Scientist: A histidine sits midway along a helix of this bacterial DUF5615 domain-containing protein, facing a nanobody. Here are the starting sequences, each numbered sequentially rather than by an antibody scheme.

Target: MQFIVDESSGRAVVHYLRTAGHEVLAVAEAMPEANDRDILARAMSEGRILITNDKDFGELVFRSGQGHHGVVLLRLHAESPANRVRVLMGVLQRYADRLAGHFTVATEGGVRIRPTR

Nanobody: EVQLAESGGGLVEPGGSLRLSCAASGRLSNMLIIGWGRQAPGKQRELVATIINGDDKLYVDSVKGRFTISRDNAKNTVYLQMNSLKPEDTAVYYCNANQDRPGKPGKTSWGQGTQVTVSS

Predicted complex (target, then binder):
């Protein structure tokens, strides 16, 4: 699968996804001065699923009605890098086929998947 | 840039054990993430085990209870103890690490891999 990972998600998420054989564009590496609109434009143009831990960014994407190839918003109580990877790994194991074109919210307690407009 | 060298692979019978080692050129205490991935022929690479922030350990479900990741900072070496090996564990095993610090770009370093073959 192809991903774009914003700075809020952290380096452990990028490392995990690459270790698992996915193609990852890390915003911190490739687009260090990008704003949210630049990140979204890149995700749309390249068909990448966005991974973010930024609630406001995730909500902006969902409410704006802009097209995207999928968003996974990590909303965690435990803010550790290991917990982000653990939750994301669970999402990919159970729901990989349902992420494209959907807005997914993942917590320690569950996953909610909604279609985009 | 960190250089990583794996060793300890080989041929083993089902139920057997192997211990993989990964020697690093940089200090392990400076690495945010270090761990092991594997790739079987014709299959996609997968995470096996990793240490995050020096203490947090993660395992893919298929190896939980059988594999143990550990590190020795004095020797700059990470180990993967593999017990109760199964034919489906057959793969090239790669060490990987990210030594970047928060706020600075970095890249994942990969070793060249060591072959593990589990067959009767």
């Amino acid at each position: 699968m192809q991903f774009i990972v914003d700075e809020s998600s952290g380096r452990a998420v990028v490392h995990y996804l690459r270790t698992a054989g996915h193609e990852v564009l890390a915003v911190a590496e490739a687009m260090p001065e990008a704003n949210d609109r630049d990140i979204l434009a890149r995700a749309m143009s390249e068909g990448r699923i966005l991974i973010t831990n930024d609630k406001d960014f995730g909500e902006l994407v969902f409410r704006s009605g802009q097209g995207h190839h999928g968003v996974v918003l990590l909303r965690l109580h435990a803010e550790s890098p290991a917990n982000r990877v653990r939750v994301l790994m669970g999402v990919l194991q159970r729901y990989a086929d349902r992420l494209a074109g959907h807005f997914t919210v993942a917590t320690e307690g569950g996953v909610r998947i909604r279609p985009t407009r | 840039e960190v250089q990583l060298a794996e060793s300890g692979g080989g041929l083993v019978e089902p139920g057997g054990s192997l211990r993989l080692s990964c020697a690093a050129s940089g200090r392990l205490s400076n690495m945010l993430i270090i761990g092991w991935g594997r790739q079987a022929p014709g299959k996609q690479r997968e995470l096996v085990a990793t240490i995050i922030n020096g203490d947090d350990k993660l395992y893919v479900d298929s190896v939980k209870g059988r594999f143990t990741i550990s590190r020795d900072n004095a020797k700059n070496t990470v180990y993967l103890q593999m017990n109760s090996l199964k034919p489906e564990d057959t793969a090239v095993y790669y060490c990987n690490a990210n030594q970047d610090r928060p706020g600075k770009p970095g890249k994942t370093s990969w070793g060249q891999g060591t072959q593990v073959t589990v067959s009767s």

Colleague: That is the target's His15, which can both hydrogen-bond and pack against nonpolar groups. The site also includes a second helix, carrying Ala82, Val85 and Arg86. All structures and binding effects here are computed, not measured, and may be mistaken.

Scientist: What happens with arginine in place of Asn96 and leucine in place of Pro105, both in the nanobody's CDR3?

Colleague: The predicted effect is strongly negative. Asn96 hydrogen-bonds to the target's His15 and Thr19, while Pro105 only grazes the surface. The mutant has no reliable pose. Arginine may be too long for the asparagine's spot, but either change could be responsible.

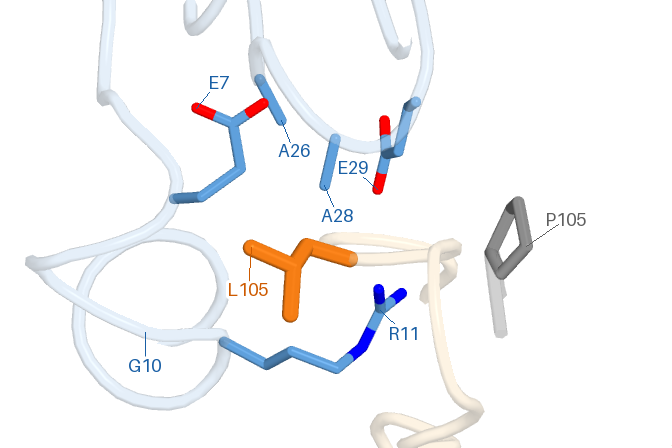
Leucine in place of Pro105, overlaid on the parent's pose near target Arg11, Ala28 and Glu29, with the old side chain gray, the new one orange and target residues blue. Here and below, any dashes link polar atoms that lie close in one sampled model; only those that persist from model to model count as bonds in the text.

Scientist: And threonine in place of Leu58 in CDR2, with aspartate in place of Thr108 in CDR3?

Colleague: That is predicted to weaken binding greatly, and the complex cannot be placed with confidence. In the parent, Leu58 lies against the target's Val85 and Arg86, and Thr108 hydrogen-bonds to His15. Threonine offers less nonpolar surface, and aspartate may be costly to bury.

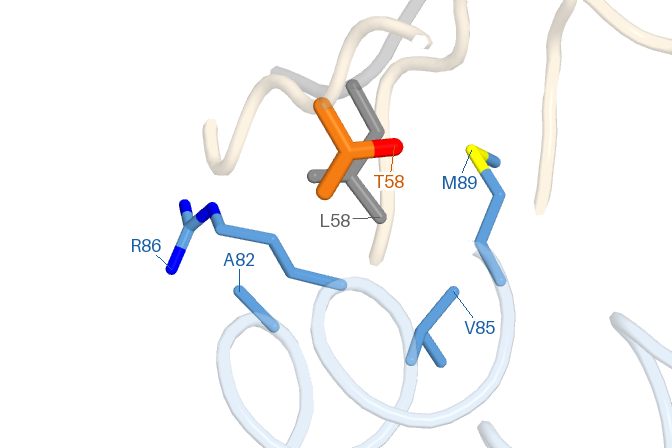
Threonine in place of Leu58, with target Ala82, Val85, Arg86 and Met89.

Scientist: What about asparagine in place of Asp100 and serine in place of Thr108, both in CDR3?

Colleague: The calculation disfavors them. Asp100 forms a salt bridge with the target's Arg11, which neutral asparagine cannot do, and serine lacks threonine's methyl group beside His15. Either loss might matter, but the new pose is too uncertain to say.

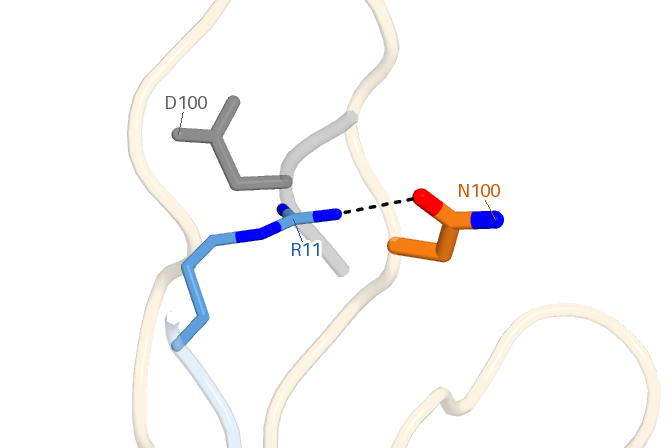
Asparagine in place of Asp100, with target Arg11.

Scientist: Suppose we have phenylalanine in place of Leu32, in CDR1?

Colleague: This is predicted to strengthen binding, and the mutant becomes the parent. Leucine rests on the target's Arg11, whereas phenylalanine also reaches Ala12 and Pro81. The broad ring probably covers this patch better. The binder's framework residues Gln44 and Arg45 also gain hydrogen bonds to the target's backbone.

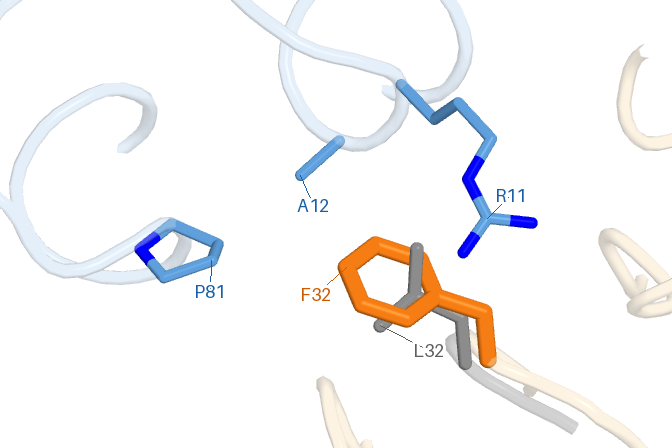
Phenylalanine in place of Leu32, with target Arg11, Ala12 and Pro81.

Scientist: How about threonine in place of Ile33 in CDR1 and valine in place of Ile52 in CDR2?

Colleague: The calculation heavily disfavors the pair. Threonine gains a hydrogen bond to the target's His15 but gives up isoleucine's contact with Ala12. Valine keeps Ala82 and adds Pro81. Lost nonpolar bulk may outweigh those gains, and the binder's Gln44 and Arg45 also lose backbone hydrogen bonds.

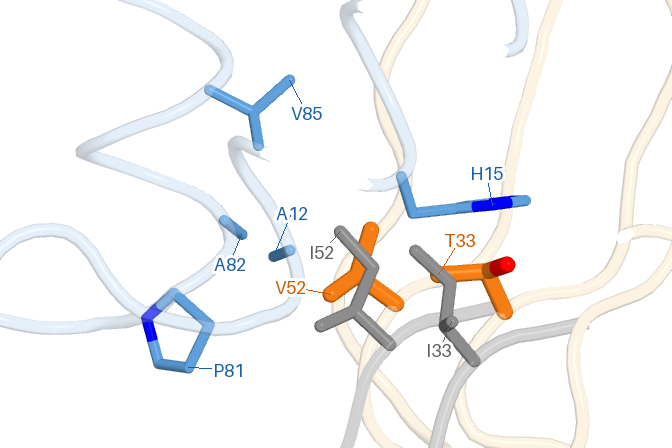
Threonine in place of Ile33 and valine in place of Ile52, with target Ala12, His15, Pro81 and Ala82.

Scientist: What of tyrosine in place of Phe32 and asparagine in place of Leu58?

Colleague: Predicted binding is much weaker, with no dependable pose. Tyrosine adds a hydroxyl to the ring by the target's Arg11, Ala12 and Pro81. Asparagine brings an amide where leucine meets Val85, Arg86 and Met89. Either polar group may be poorly accommodated.

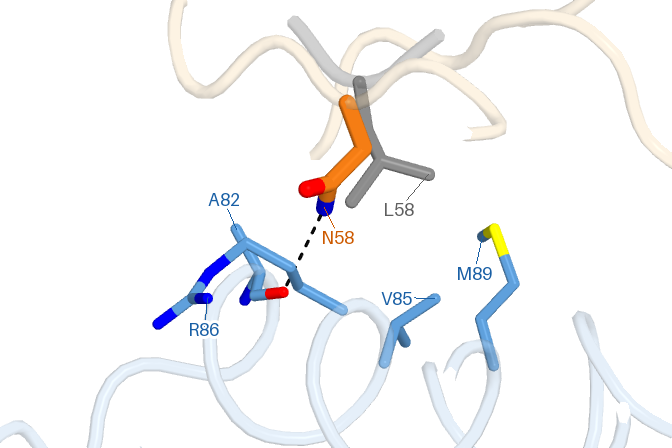
Asparagine in place of Leu58, with target Val85, Arg86 and Met89.

Scientist: And methionine in place of Ile33, with glycine in place of Asn98 in CDR3?

Colleague: The predicted effect is positive, so both pass into the parent. Methionine touches the target's Ala12 and His15 just as isoleucine does, and position 98 makes little contact either way. The binder's Phe32 and Thr108 gain contacts with His15, while Arg45 loses hydrogen bonds. A flexible side chain or a roomier loop may let the helix settle better, though the credit cannot be divided.

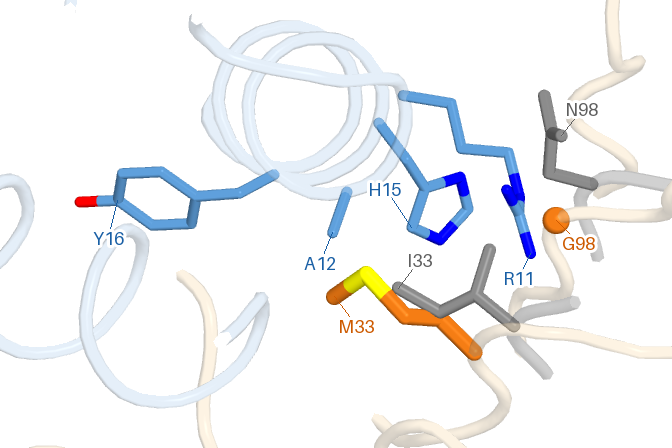
Methionine in place of Ile33 and glycine in place of Asn98, with target Arg11, Ala12, His15 and Tyr16.

Scientist: What does tryptophan in place of Pro105 do?

Colleague: Predicted binding is essentially unchanged, and the parent stays. Proline touches the target's Glu29, while tryptophan also spreads over Gly10, Arg11, Val14, Ala26 and Ala28. The binder's Gln44 loses a hydrogen bond, but the contacts do not clearly explain why so much added surface brings no gain.

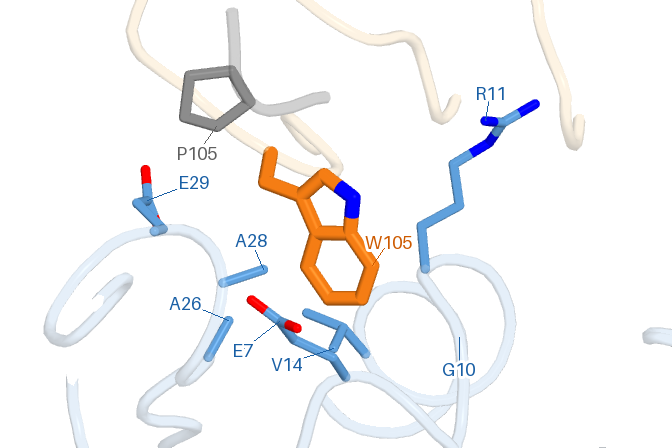
Tryptophan in place of Pro105, with target Gly10, Arg11, Val14, Ala26, Ala28 and Glu29.

Scientist: What about glutamate in place of both Phe32 and Leu58?

Colleague: The predicted effect is sharply negative, and no trustworthy pose emerges. Both positions face target arginines, Arg11 and Arg86, so acids might seem suitable. But phenylalanine and leucine also cover the target's Ala12 and Val85, and charge is probably a poor substitute for that packing.

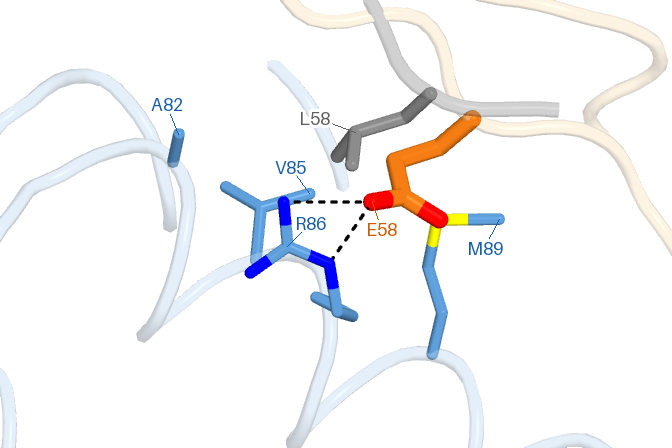
Glutamate in place of Leu58, with target Val85, Arg86 and Met89.

Scientist: And valine in place of Phe32, with glutamate in place of Gly54 in CDR2?

Colleague: This mutant is predicted to weaken binding. Valine keeps the target's Ala12 and His15 but loses Arg11, and the binder's Asn96 loses its hydrogen bond to His15. Position 54 makes no lasting contact with either residue in it. The smaller side chain is a plausible cause, though replacing glycine could also strain the loop.

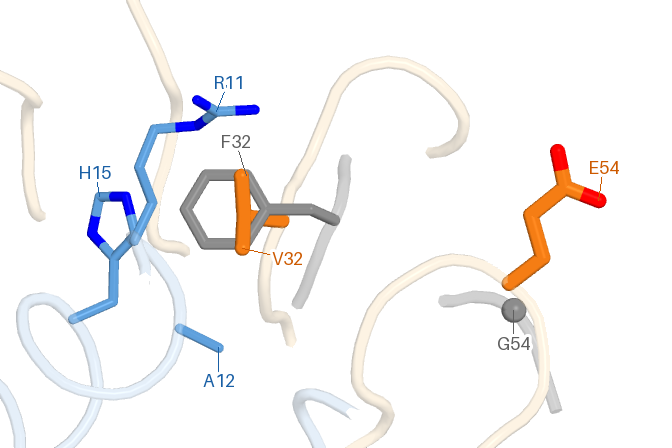
Valine in place of Phe32 and glutamate in place of Gly54, with target Arg11, Ala12 and His15.

Scientist: How do glutamine in place of Ile52 and methionine in place of Asn96 fare?

Colleague: They are strongly disfavored by the calculation, which leaves the pose unresolved. Glutamine puts a polar group where isoleucine meets the target's Ala82 and Val85. Methionine removes the amide that hydrogen-bonds to His15. Each seems mismatched, in opposite directions.

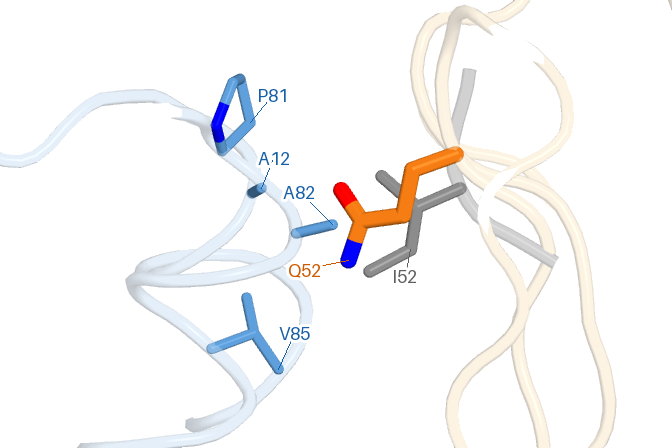
Glutamine in place of Ile52, with target Pro81, Ala82 and Val85.

Scientist: And asparagine in place of Asp56, in CDR2?

Colleague: The predicted effect is about neutral, so the parent keeps aspartate. Both side chains lean on the target's Ala82, which suggests that this contact does not depend on charge.

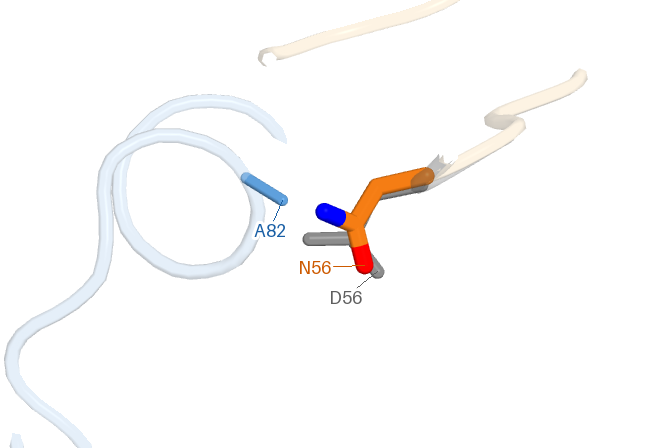
Asparagine in place of Asp56, with target Ala82.

Scientist: What follows from arginine in place of Met33 and arginine in place of Tyr59, in CDR2?

Colleague: Binding is predicted to weaken substantially, and the pose becomes unreliable. Tyr59 only brushes the target's Met89, whereas Met33 sits against Ala12 and His15. Burying a charge there is the likelier problem, though the changes are not separated.

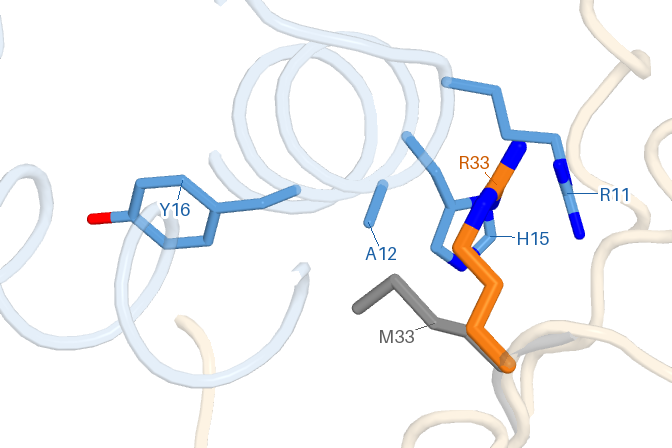
Arginine in place of Met33, overlaid on the parent's pose, with target Arg11, Ala12, His15 and Tyr16.

Scientist: What about arginine in place of Phe32, with valine in place of Asn53 in CDR2?

Colleague: The calculation disfavors this by a wide margin. Arginine still touches the target's His15 but loses the ring's packing against Arg11 and Ala12, and its charge probably repels Arg11. Position 53 goes from marginal contact to nothing steady. The binder's Asp61 gains a salt bridge with the target's Arg94, but Asn96 loses its hydrogen bond to His15.

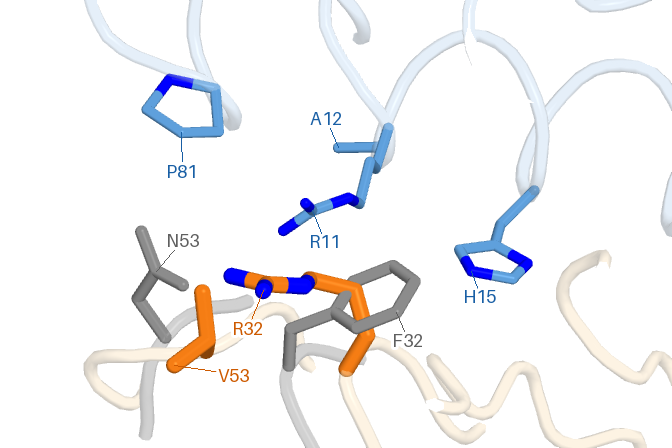
Arginine in place of Phe32 and valine in place of Asn53, with target Arg11, Ala12, His15 and Pro81.

Scientist: And isoleucine in place of both Gly106 and Thr108, in CDR3?

Colleague: The calculation favors this mutant, which becomes the parent. Glycine scarcely reaches the target's Glu29, whereas Ile106 lies against Val14 and His15 and hydrogen-bonds to Glu29 through its backbone. Ile108 gives up threonine's hydrogen bond to His15 but still packs there and adds Arg18. Together they plausibly enclose the histidine better.

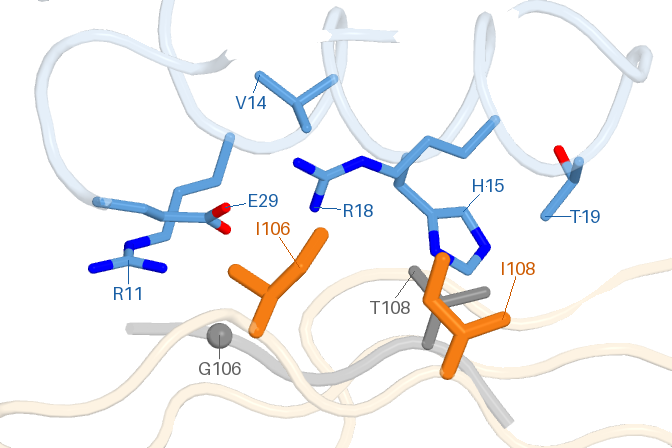
Isoleucine in place of Gly106 and Thr108, with target Val14, His15, Arg18 and Glu29.

Scientist: What does aspartate in place of Asn30 do, in CDR1?

Colleague: It makes no appreciable predicted difference, and the parent stands. Neither side chain stays in contact with the target, so the added charge presumably faces solvent.

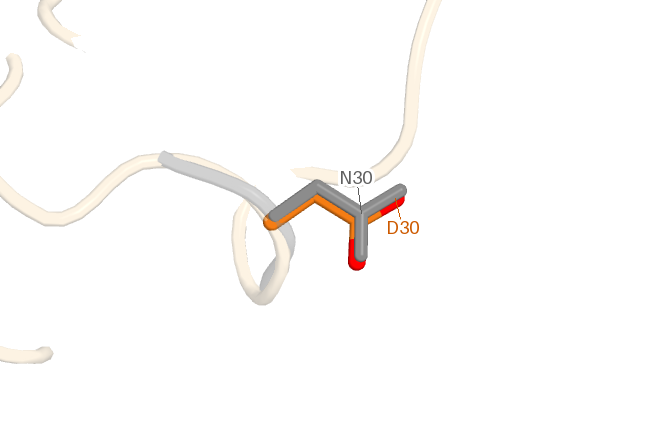
Aspartate in place of Asn30, with no target residue near enough to show.

Scientist: And asparagine in place of Met33, with glutamate in place of Leu58?

Colleague: The predicted effect is large and negative. Asparagine hydrogen-bonds to the target's His15 but loses methionine's contacts with Ala12 and Tyr16. Glutamate keeps Arg86 but loses Val85 and Met89. Two of the binder's other holds on His15 also go, from Asn96 and Ile106. As with threonine at 33, a new hydrogen bond apparently cannot repay the lost packing.

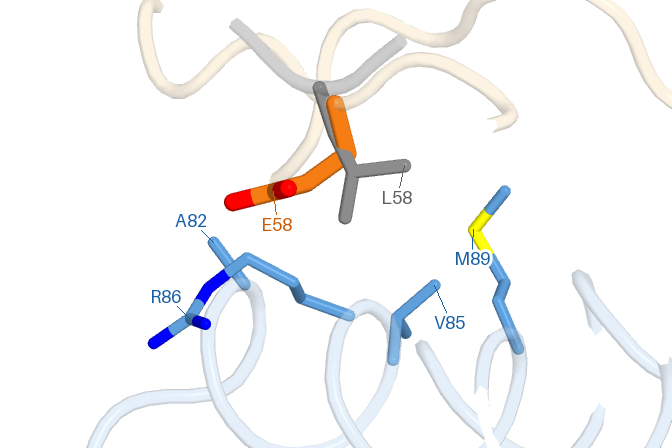
Glutamate in place of Leu58, with target Val85, Arg86 and Met89.

Scientist: Which design comes out best overall?

Colleague: The one carrying Phe32, Met33, Gly98, Ile106 and Ile108. It is predicted to bind far more strongly than the start, with a confidently modelled interface.

Its sequence: EVQLAESGGGLVEPGGSLRLSCAASGRLSNMFMIGWGRQAPGKQRELVATIINGDDKLYVDSVKGRFTISRDNAKNTVYLQMNSLKPEDTAVYYCNAGQDRPGKPIKISWGQGTQVTVSS

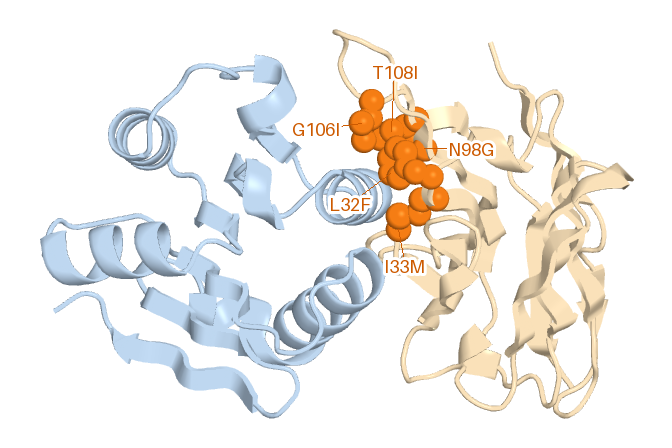
The final complex, with the target pale blue, the binder pale orange and side chains differing from the start as orange spheres.

Scientist: So what does this target want from a binder?

Colleague: The predictions favor nonpolar side chains around the target's His15: an aromatic ring at binder position 32 that also covers Arg11, methionine at 33 reaching Ala12 and Tyr16, and isoleucines at 106 and 108. On the second helix, they favor keeping the binder's Ile52 and Leu58 against the target's Ala82, Val85, Arg86 and Met89.

The favored design also retains specific polar links, from binder Asn96 to target His15, Asp100 to Arg11, and Asp61 to Arg94. The changes tried alone at binder positions 30, 56 and 105 make little difference. The predictions argue against smaller, polar or charged replacements at 32, 33, 52 and 58, especially a positive charge beside the target's Arg11, although that evidence comes from paired changes.